# An antibody Fv against coenzyme F420 hydrogenase subunit delta

The target is coenzyme F420 hydrogenase subunit delta (frhD) from the archaeon Methanocaldococcus jannaschii.

Target sequence: MNETMKAEIESQDDELFDLTPSYLKKEIMVLACGNILFADDGFSVHVIEKLNKILTDKEKQKIALVDAGAGAPQQVLTLIDENSKTKKIIVVDVIDWGIKPGEIKIIEKDELPNPKYHRLDSHDWPLAPLLREVAEKYNIEVKVVGCQAKYISEPDVYIGLSEEVEKAVDKAVEIILRELRGD

The starting Fv: VH: QVQLVQSGAEVKKPGASVKVSCKASGYTFTGYYMHWVRQAPGQGLEWMGRINPNSGGTNYDEKFQGRVTMTRDTSISTAYMELSRLRSDDTAVYYCARGYYRFWSGYMDVWGQGTTVTVSS VL: DIQMTQSPSFLSASVGDRVTITCRASQGISSYLAWYQQKPEKAPKRLIYAASSLQSGVPSRFSGSGSGTEFTLTISSLQPEDFATYYCQQYNSYPYTFGQGTKLEIK

Modelled complex:
């Protein structure tokens, strides 16, 4: 067995053991939370669908658009480690803040719950303190783009956004594009 | 209509265990956290912990760790709280309460009617 | 643990009065605070969440304000049905904690 053959085997072994999700190999993550089946709870999916059409292929080399609805956003965040390329996370979700339906609230890292006072014995973290913990541990910038929902239809299936939240999709896209493009 | 209906009152001796049930209706049970809060006679509210009914994951107040077990049966939309090694100061009304699952989880929007547990020797 | 301290513990007021109840957190909790009303022999009922957001169906005479460590519940014109015990609750971090309660009696 010569040196060339040995090197090829070692290269294949490295590739076979790289289980890093592709979204962790990009510097910016746009994380959509919510379920399109429950009326306004689908807000974030509509936002990332529009971003997907607007972003260039070059921009998508740096920006991961992640629909966490099926895989739970906590699961996405727990895979981040010191080897991940993530430098910024933009979370898109509906909120229940009691403000006008369709109004967007921007939540910064230091406004998230402080995880160092949590006594967690659980196999499941709440999303907001987990986001802050991960961001502080790995020095990741965080911005939450939250839209006040008018109507979440759960348990009934209803596909479609309220008029107020639908209008907010374009505003959220604008805010996120400025953040992504440095405006 | 969202509703939480709890099991009936219990009288227990010190050292026994109690298991309180909380049946949910009118919403997707696995889409919300379930919290347990107790209130001793003439006293304030005391958070005991919560369960994520989807994963079964729990978070307990340290003072109950080792004595409390929160579980659920998703097939009948029911949460359970079991407290073991009961003492007279565990006499209280025990509430289940639903909380929003996402970023805002921690406030409790719908409460059960409460279950009185009396521990007397 | 984050301690929540309410003041006053007991309050007596007349119908039509403006009533203010305060809640102080032992450390910063941003706006992760809720207010509950509890009548005798009943489960608590949420009035306010996110420090200042009024729960749907709650009369507009109730309002909340504050952030960080100091929070206020105000009843602008007290009604007979407002006699109850009021609790603040932080949900910034586990364990979630309640204030000791404020019992409001109508003169």
């Amino acid at each position: 067995m010569n040196e060339t053959m040995k090197a090829e085997i070692e290269s294949q072994d490295d590739e076979l053991f790289d289980l890093t999700p592709s979204y962790l190999k990009k510097e910016i993550m746009v994380l959509a939370c919510g379920n399109i089946l429950f009326a306004d709870d689908g807000f974030s999916v509509h936002v990332i669908e529009k971003l997907n059409k607007i972003l260039t292929d070059k921009e998508k080399q740096k920006i991961a658009l992640v629909d966490a609805g099926a895989g739970a956003p906590q699961q996405v965040l727990t895979l981040i480690d010191e080897n991940s390329k993530t430098k910024k996370i933009i979370v898109v979700d509906v909120i229940d803040w009691g403000i006008k339906p369709g109004e967007i609230k921007i939540i910064e890292k230091d406004e998230l719950p402080n995880p160092k006072y949590h006594r967690l014995d659980s196999h499941d973290w709440p999303l907001a303190p987990l986001l802050r913990e991960v961001a502080e541990k790995y020095n990741i910038e965080v911005k939450v783009v939250g839209c006040q929902a008018k109507y979440i239809s759960e348990p009934d299936v209803y596909i479609g956004l309220s008029e107020e939240v639908e209008k907010a999709v374009d505003k959220a896209v604008e805010i996120i594009l400025r953040e992504l493009r440095g405006d | 209509q969202v509703q939480l209906v709890q099991s009936g009152a219990e009288v227990k001796k010190p050292g026994a265990s109690v298991k309180v049930s909380c049946k949910a209706s009118g919403y997707t049970f696995t889409g919300y956290y379930m919290h347990w809060v107790r209130q001793a006679p003439g006293q304030g509210l005391e958070w005991m912990g919560r369960i994520n009914p989807n994963s079964g994951g729990t978070n307990y107040d340290e003072k109950f760790q080792g004595r409390v077990t929160m579980t659920r049966d998703t097939s009948i939309s029911t949460a359970y709280m079991e407290l073991s090694r009961l003492r007279s100061d565990d006499t209280a009304v025990y509430y289940c309460a639903r909380g929003y699952y996402r970023f805002w989880s921690g406030y409790m929007d719908v409460w059960g009617q409460g279950t009185t547990v009396t521990v007397s020797s | 643990d984050i301690q929540m301290t309410q003041s006053p513990s007991f309050l007596s007021a007349s119908v039509g009065d403006r009533v203010t109840i305060t809640c102080r957190a032992s450390q910063g909790i941003s706006s992760y605070l809720a207010w509950y009303q509890q009548k005798p022999e009943k489960a608590p009922k949420r009035l306010i969440y996110a420090a200042s957001s009024l729960q749907s169906g709650v009369p507009s005479r109730f309002s909340g304000s504050g952030s960080g460590t100091e929070f206020t519940l105000t009843i602008s014109s007290l009604q007979p049905e407002d006699f109850a015990t009021y609790y603040c609750q932080q949900y910034n971090s586990y364990p979630y904690t309640f204030g000791q309660g404020t019992k409001l009696e109508i003169k």

The site spans helices, strands and loops of the target, mixing acidic residues such as D41, D93, D96, D124 and E154 with nonpolar ones such as I95, W97, P113, L127 and A128.

Antibody residues are labelled heavy or light, and unlabelled residues belong to the target. Numbering is sequential along each chain and follows no antibody scheme. All structures and binding outcomes here are computed predictions, not measurements.

## Trial 1: heavy H35N, R50D and G99D

Heavy H35N, R50D and G99D alter CDR-H1, CDR-H2 and CDR-H3, respectively. The starting Fv cannot be placed reliably on the target, so the old contacts are unknown.

The variant is predicted to bind more strongly and becomes the parent sequence, the best design so far and the basis for further edits. None of the new residues holds a lasting contact. The edits make the antibody more negative, but direct contacts do not explain the gain.

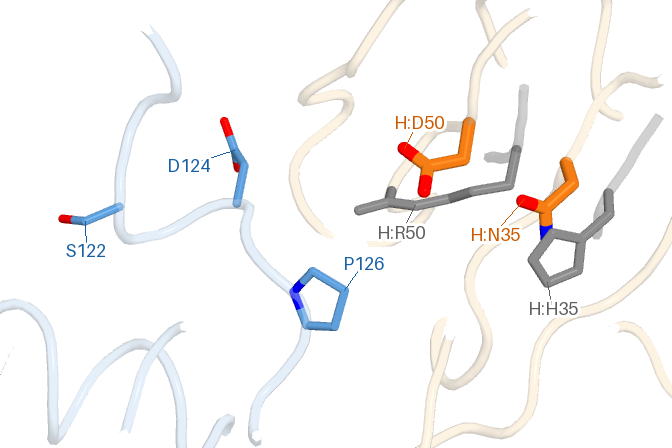
Heavy R50D and H35N are shown with target S122, D124 and P126, old side chains in gray, new ones in orange and target residues in blue. Dashes in these pictures mark polar contacts in a single prediction; some don't hold up in repeat predictions, and the text doesn't count them.

## Trial 2: heavy D99G and Y100T

Heavy D99G restores glycine at a position without stable contacts, and heavy Y100T replaces a tyrosine resting against D96.

The pair improves predicted affinity and is carried forward. Neither new residue engages the target. Light Y32 now lies against W97, while heavy F103 leaves L131, light Y94 leaves L120, and light Y49 loses its hydrogen bond to the D96 backbone. Glycine may let the loop settle differently, though the edits' effects cannot be separated.

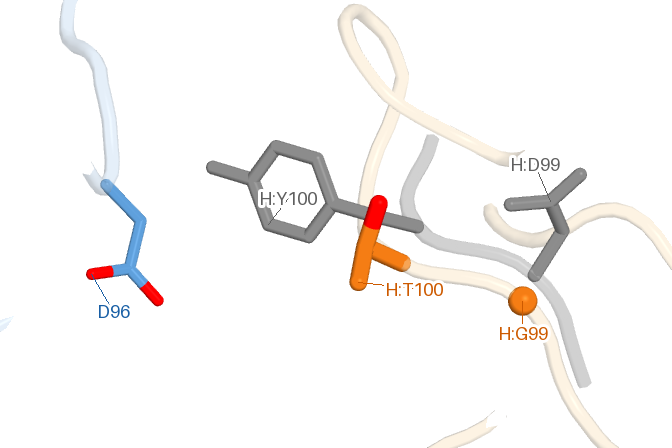
Heavy Y100T and D99G are shown with target D96.

## Trial 3: heavy T100S

Heavy T100S removes a methyl group from a residue that has no persistent partner on the target.

Following this edit, modelled binding is slightly enhanced, and serine enters the parent sequence. It too stays clear of the target, leaving the small gain unexplained.

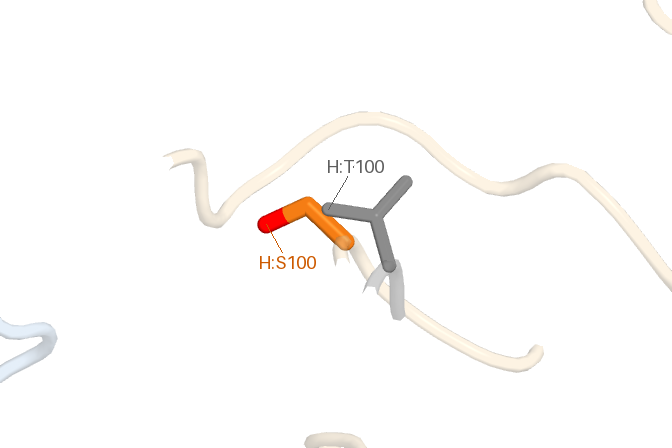
Heavy T100S is shown with no target residue near enough to draw.

## Trial 4: heavy S100Y and G106Y

Heavy S100Y and G106Y put aromatic rings at two CDR-H3 positions that lack stable target contacts.

So edited, the antibody is expected to bind about as before, and the parent sequence stands. Heavy Y100 grazes D96, while heavy Y106 lies against P113, P126, A128 and P129 and hydrogen-bonds to the A128 backbone. The pose shifts: heavy F103 reaches V94 and I95, and E154 exchanges its bonds to heavy T28 for a salt bridge with heavy R102. Gains and losses may cancel.

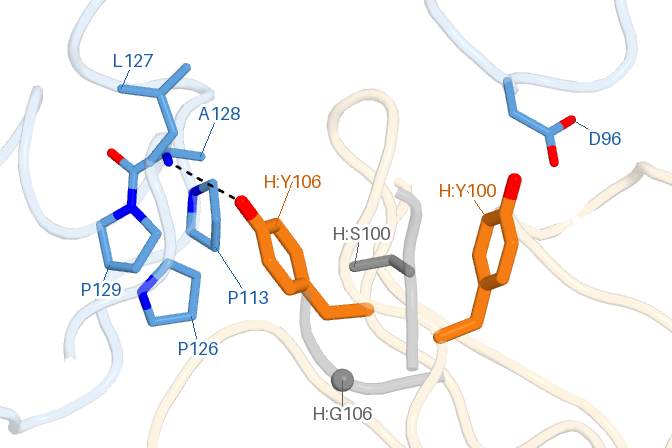
Heavy G106Y and S100Y are shown with target D96, P113 and P126 through P129.

## Trial 5: heavy S100Y and F103L

Heavy S100Y again replaces the unengaged serine, this time alongside heavy F103L. The old phenylalanine sits against L127, A128 and V144.

Grafting both edits onto the parent sequence improves its predicted grip, and both are kept. Heavy Y100 rests on D96. Heavy L103 contacts D93 and L127 and forms a main-chain hydrogen bond with A128. Elsewhere, heavy Y33 bonds to D124 and the heavy T58 backbone to S122. The smaller leucine may let the two main chains approach, but it is not tested alone.

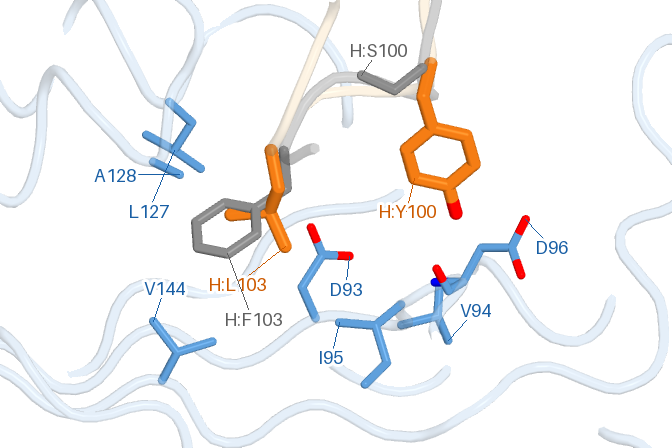
Heavy F103L and S100Y are shown with target D93 through D96, L127, A128 and V144.

## Trial 6: heavy N35H, D50W and L103F

Heavy N35H and D50W replace residues without lasting contacts. Heavy L103F replaces the leucine that touches D93 and L127 and bonds to A128.

The computed verdict is weaker binding, and the edits are dropped. Heavy H35 stays unengaged, heavy W50 presses against D124 and W125, and heavy F103 meets I95 in a shifted pose. New hydrogen bonds form to N114, D96 and the D124 backbone, but the A128 bond disappears, as does that between heavy Y33 and D124. The added bulk may push the antibody into a less favorable seat.

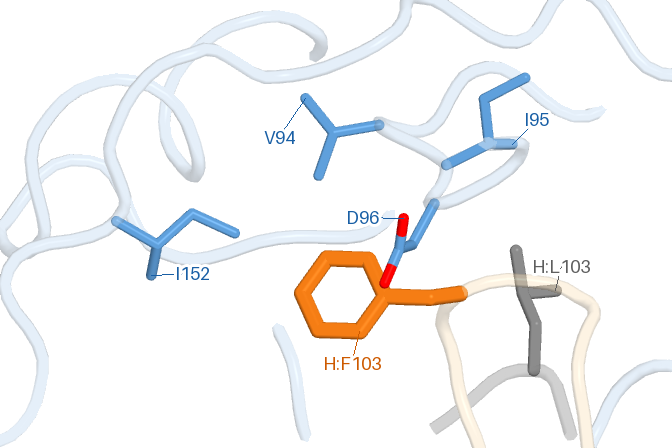
Heavy L103F is shown with target V94, I95, D96 and I152, the old antibody superimposed on the new pose.

## Trial 7: heavy N35H and N54R, light Y91W

Heavy N35H and light Y91W change residues that make no regular contact. Heavy N54R removes an asparagine hydrogen-bonded to the G71 backbone.

Predicted binding is on par with the parent sequence, which is retained. Light W91 settles on W97, light Y32 reaches L112 and light Y49 reaches G98. Neither heavy H35 nor heavy R54 engages the target, and heavy Y33 and N52 lose their bonds to D124. Better light-chain packing may offset the heavy-chain losses.

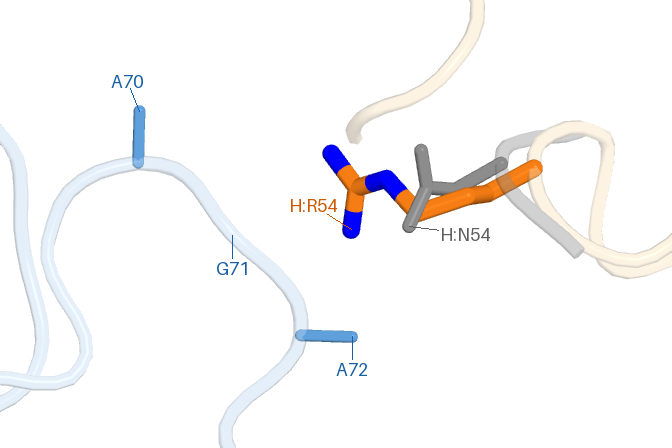
Heavy N54R is shown with target A70, G71 and A72.

## Trial 8: heavy N54R and Y101T

Heavy N54R again replaces the partner of G71. Heavy Y101T shortens a side chain that lies against D41 and hydrogen-bonds to it.

The pair probably weakens predicted affinity and is not adopted. Heavy R54 finds no stable partner, and heavy T101 only brushes Q74 and P126. Threonine retains a hydroxyl but seems too short to deliver it to D41, although either edit could contribute.

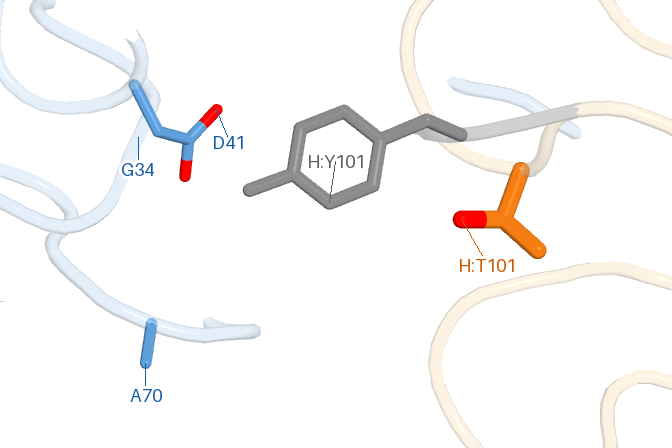
Heavy Y101T is shown with target G34, D41 and A70.

## Trial 9: heavy L103F, W104T and S105Y

Heavy L103F, W104T and S105Y rebuild the middle of CDR-H3. In the parent sequence, heavy L103 meets D93, L127 and the A128 backbone, heavy W104 spans I95, W97, I107, P113 and A128, and heavy S105 touches P126.

After these edits, modelled binding is reduced, so none is kept. Heavy F103 packs widely, extending to V91, L112, L131 and V144, but lacks the main-chain bond to A128. Heavy T104 touches D96, and heavy Y105 covers P113 and A128. The new packing apparently cannot replace the broad tryptophan ring and the backbone pairing.

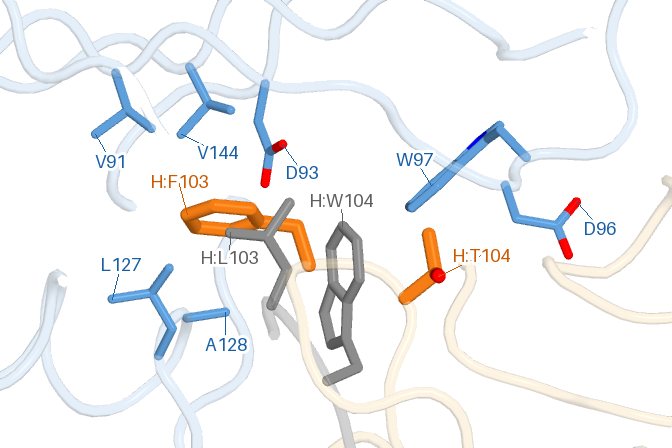
Heavy L103F and W104T are shown with target V91, D93, D96, W97, L127, A128 and V144.

## Trial 10: light S93T

Light S93T adds a methyl group to a CDR-L3 serine that lies against Y117.

The antibody is predicted to bind about as readily as before, and the parent sequence is unchanged. Light T93 touches Y117 and H118, and heavy Y101 gains bonds to the A70 and G71 backbones. However, heavy T58 releases S122, heavy L103 leaves D93 and light Q27 leaves Y117, suggesting an even exchange.

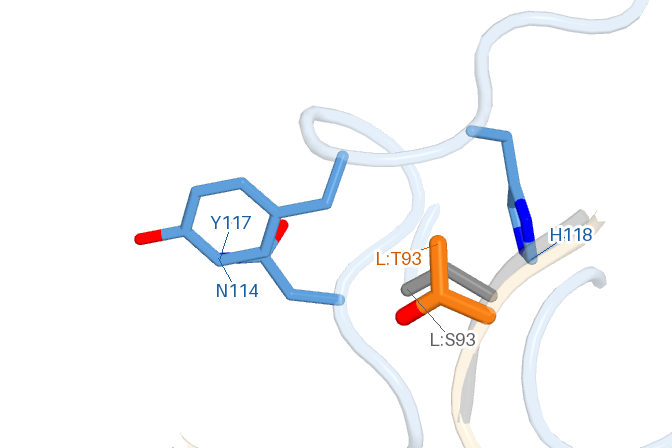
Light S93T is shown with target N114, Y117 and H118.

## Trial 11: light Y91W and S93T

Light Y91W replaces a tyrosine without stable contacts, while light S93T again replaces the serine beside Y117.

Adding both tightens the computed grip, giving a new parent sequence. Light W91 lies on W97. Light T93 contacts N114 and K116, and both it and the light N92 main chain hydrogen-bond to the N114 backbone. Heavy Y33 and N52 give up bonds to the D124 side chain.

Since light S93T alone is neutral, tryptophan makes the difference in this background, perhaps by positioning CDR-L3 along N114. It may need the threonine, however, as it brings no net gain with different partners in trial 7.

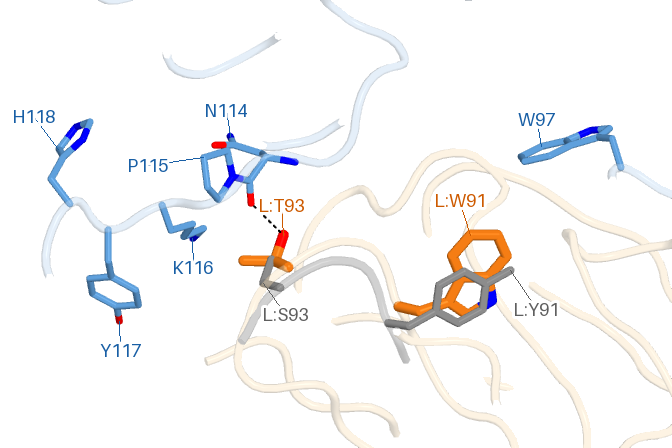
Light S93T and Y91W are shown with target W97 and N114 through H118.

## Trial 12: heavy G57H

Heavy G57H introduces a ring into CDR-H2 where glycine only skims D124.

The prediction is far weaker binding, and glycine stays. Heavy H57 contacts L120 and D124, and heavy Y60 and Q65 gain bonds to H118. Yet heavy Y33 loses its packing against D124 and its bond to the W125 backbone, while the heavy T28 backbone releases E154. The loop may need glycine's small size or conformational freedom to seat the heavy chain.

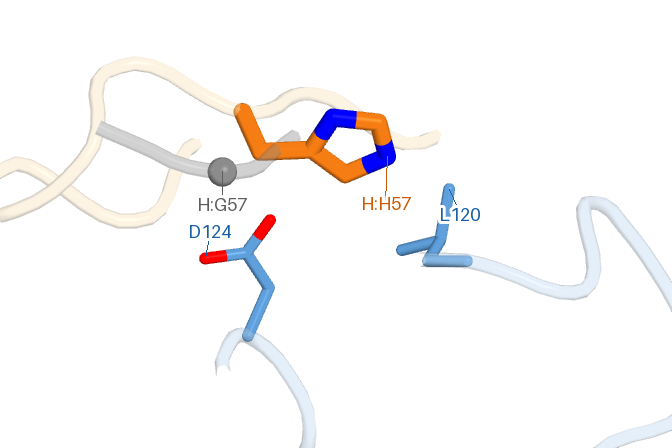
Heavy G57H is shown with target L120 and D124.

## Trial 13: heavy T28I, N35H and N54R

Heavy T28I replaces a threonine that touches E154 and hydrogen-bonds to it through both side chain and backbone. Heavy N35H and N54R alter residues with no lasting contacts in this parent sequence.

The variant is expected to bind more weakly and is set aside. Heavy I28 contacts F38 and E154 and keeps the backbone bond, but has no hydroxyl for the carboxylate. Heavy R54 grazes A70 through A72, heavy H35 remains unengaged, and light N92 loses its bond to N114. The missing hydroxyl is a plausible cause, though not an isolated one.

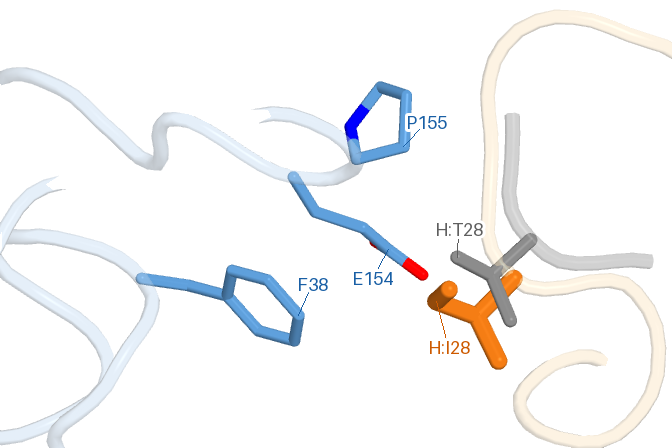
Heavy T28I is shown with target F38, E154 and P155.

## Trial 14: heavy Y33W, N54R and V110Y

Heavy Y33W enlarges a ring that rests on D124 and P126 and bonds to the D124 and W125 backbones. Heavy N54R and V110Y change residues without regular target partners.

These edits leave predicted affinity about where it is and are not retained. Heavy W33 covers D124, W125 and P126 without the tyrosine's hydrogen bonds, heavy R54 touches G71, and heavy Y110 stays clear. New bonds from heavy N52 to D124 and heavy T58 to H123 may compensate for losses that also include backbone bonds from heavy T28 and light N92.

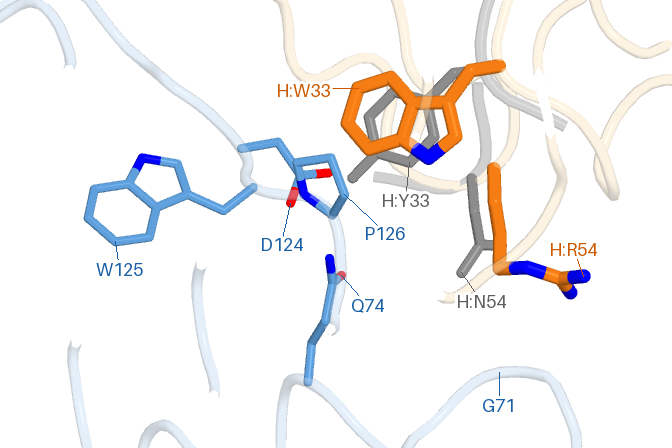
Heavy Y33W and N54R are shown with target G71, Q74, D124, W125 and P126.

## The resulting design

The best design comes from trial 11 and is predicted to bind far better than the start. It carries heavy H35N, R50D and F103L with light Y91W and S93T. Heavy positions 99 and 100 have returned to their original residues.

Final sequence: VH: QVQLVQSGAEVKKPGASVKVSCKASGYTFTGYYMNWVRQAPGQGLEWMGDINPNSGGTNYDEKFQGRVTMTRDTSISTAYMELSRLRSDDTAVYYCARGYYRLWSGYMDVWGQGTTVTVSS VL: DIQMTQSPSFLSASVGDRVTITCRASQGISSYLAWYQQKPEKAPKRLIYAASSLQSGVPSRFSGSGSGTEFTLTISSLQPEDFATYYCQQWNTYPYTFGQGTKLEIK

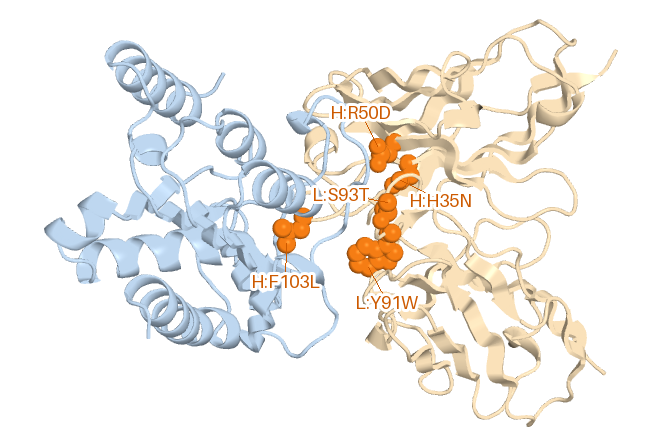
The whole final complex is shown with the target pale blue, the antibody pale orange and side chains that differ from the start as orange spheres.

## What this target wants from a binder

The final interface is modelled with confidence and centers on CDR-H3. The predictions favor polar partners for the target's acids: heavy Y101 reaches D41, and heavy R102, never itself varied, forms salt bridges with D41 and D93. Beside them, heavy L103 offers a moderate nonpolar side chain and heavy W104 a broad aromatic face for I95, W97, I107 and P113. The backbones of heavy R102 and L103 pair with those of L127 and A128.

Around this center, the predictions favor aromatic residues at light 32, 49 and 91 to surround W97, with light T93 against N114. A hydroxyl at heavy 28 suits E154, and an aromatic ring at heavy 33 suits D124 and P126. Heavy N35 and D50 persist from the first gain without a direct contact to explain them.

The clearest thing to avoid is bulk at heavy G57, judging from histidine. Combinations that shorten heavy Y101 or W104, remove the heavy T28 hydroxyl or put tryptophan at heavy 50 are also disfavored, though individual blame is less certain. Added contacts repeatedly fail to improve predicted binding when existing hydrogen bonds are lost in exchange.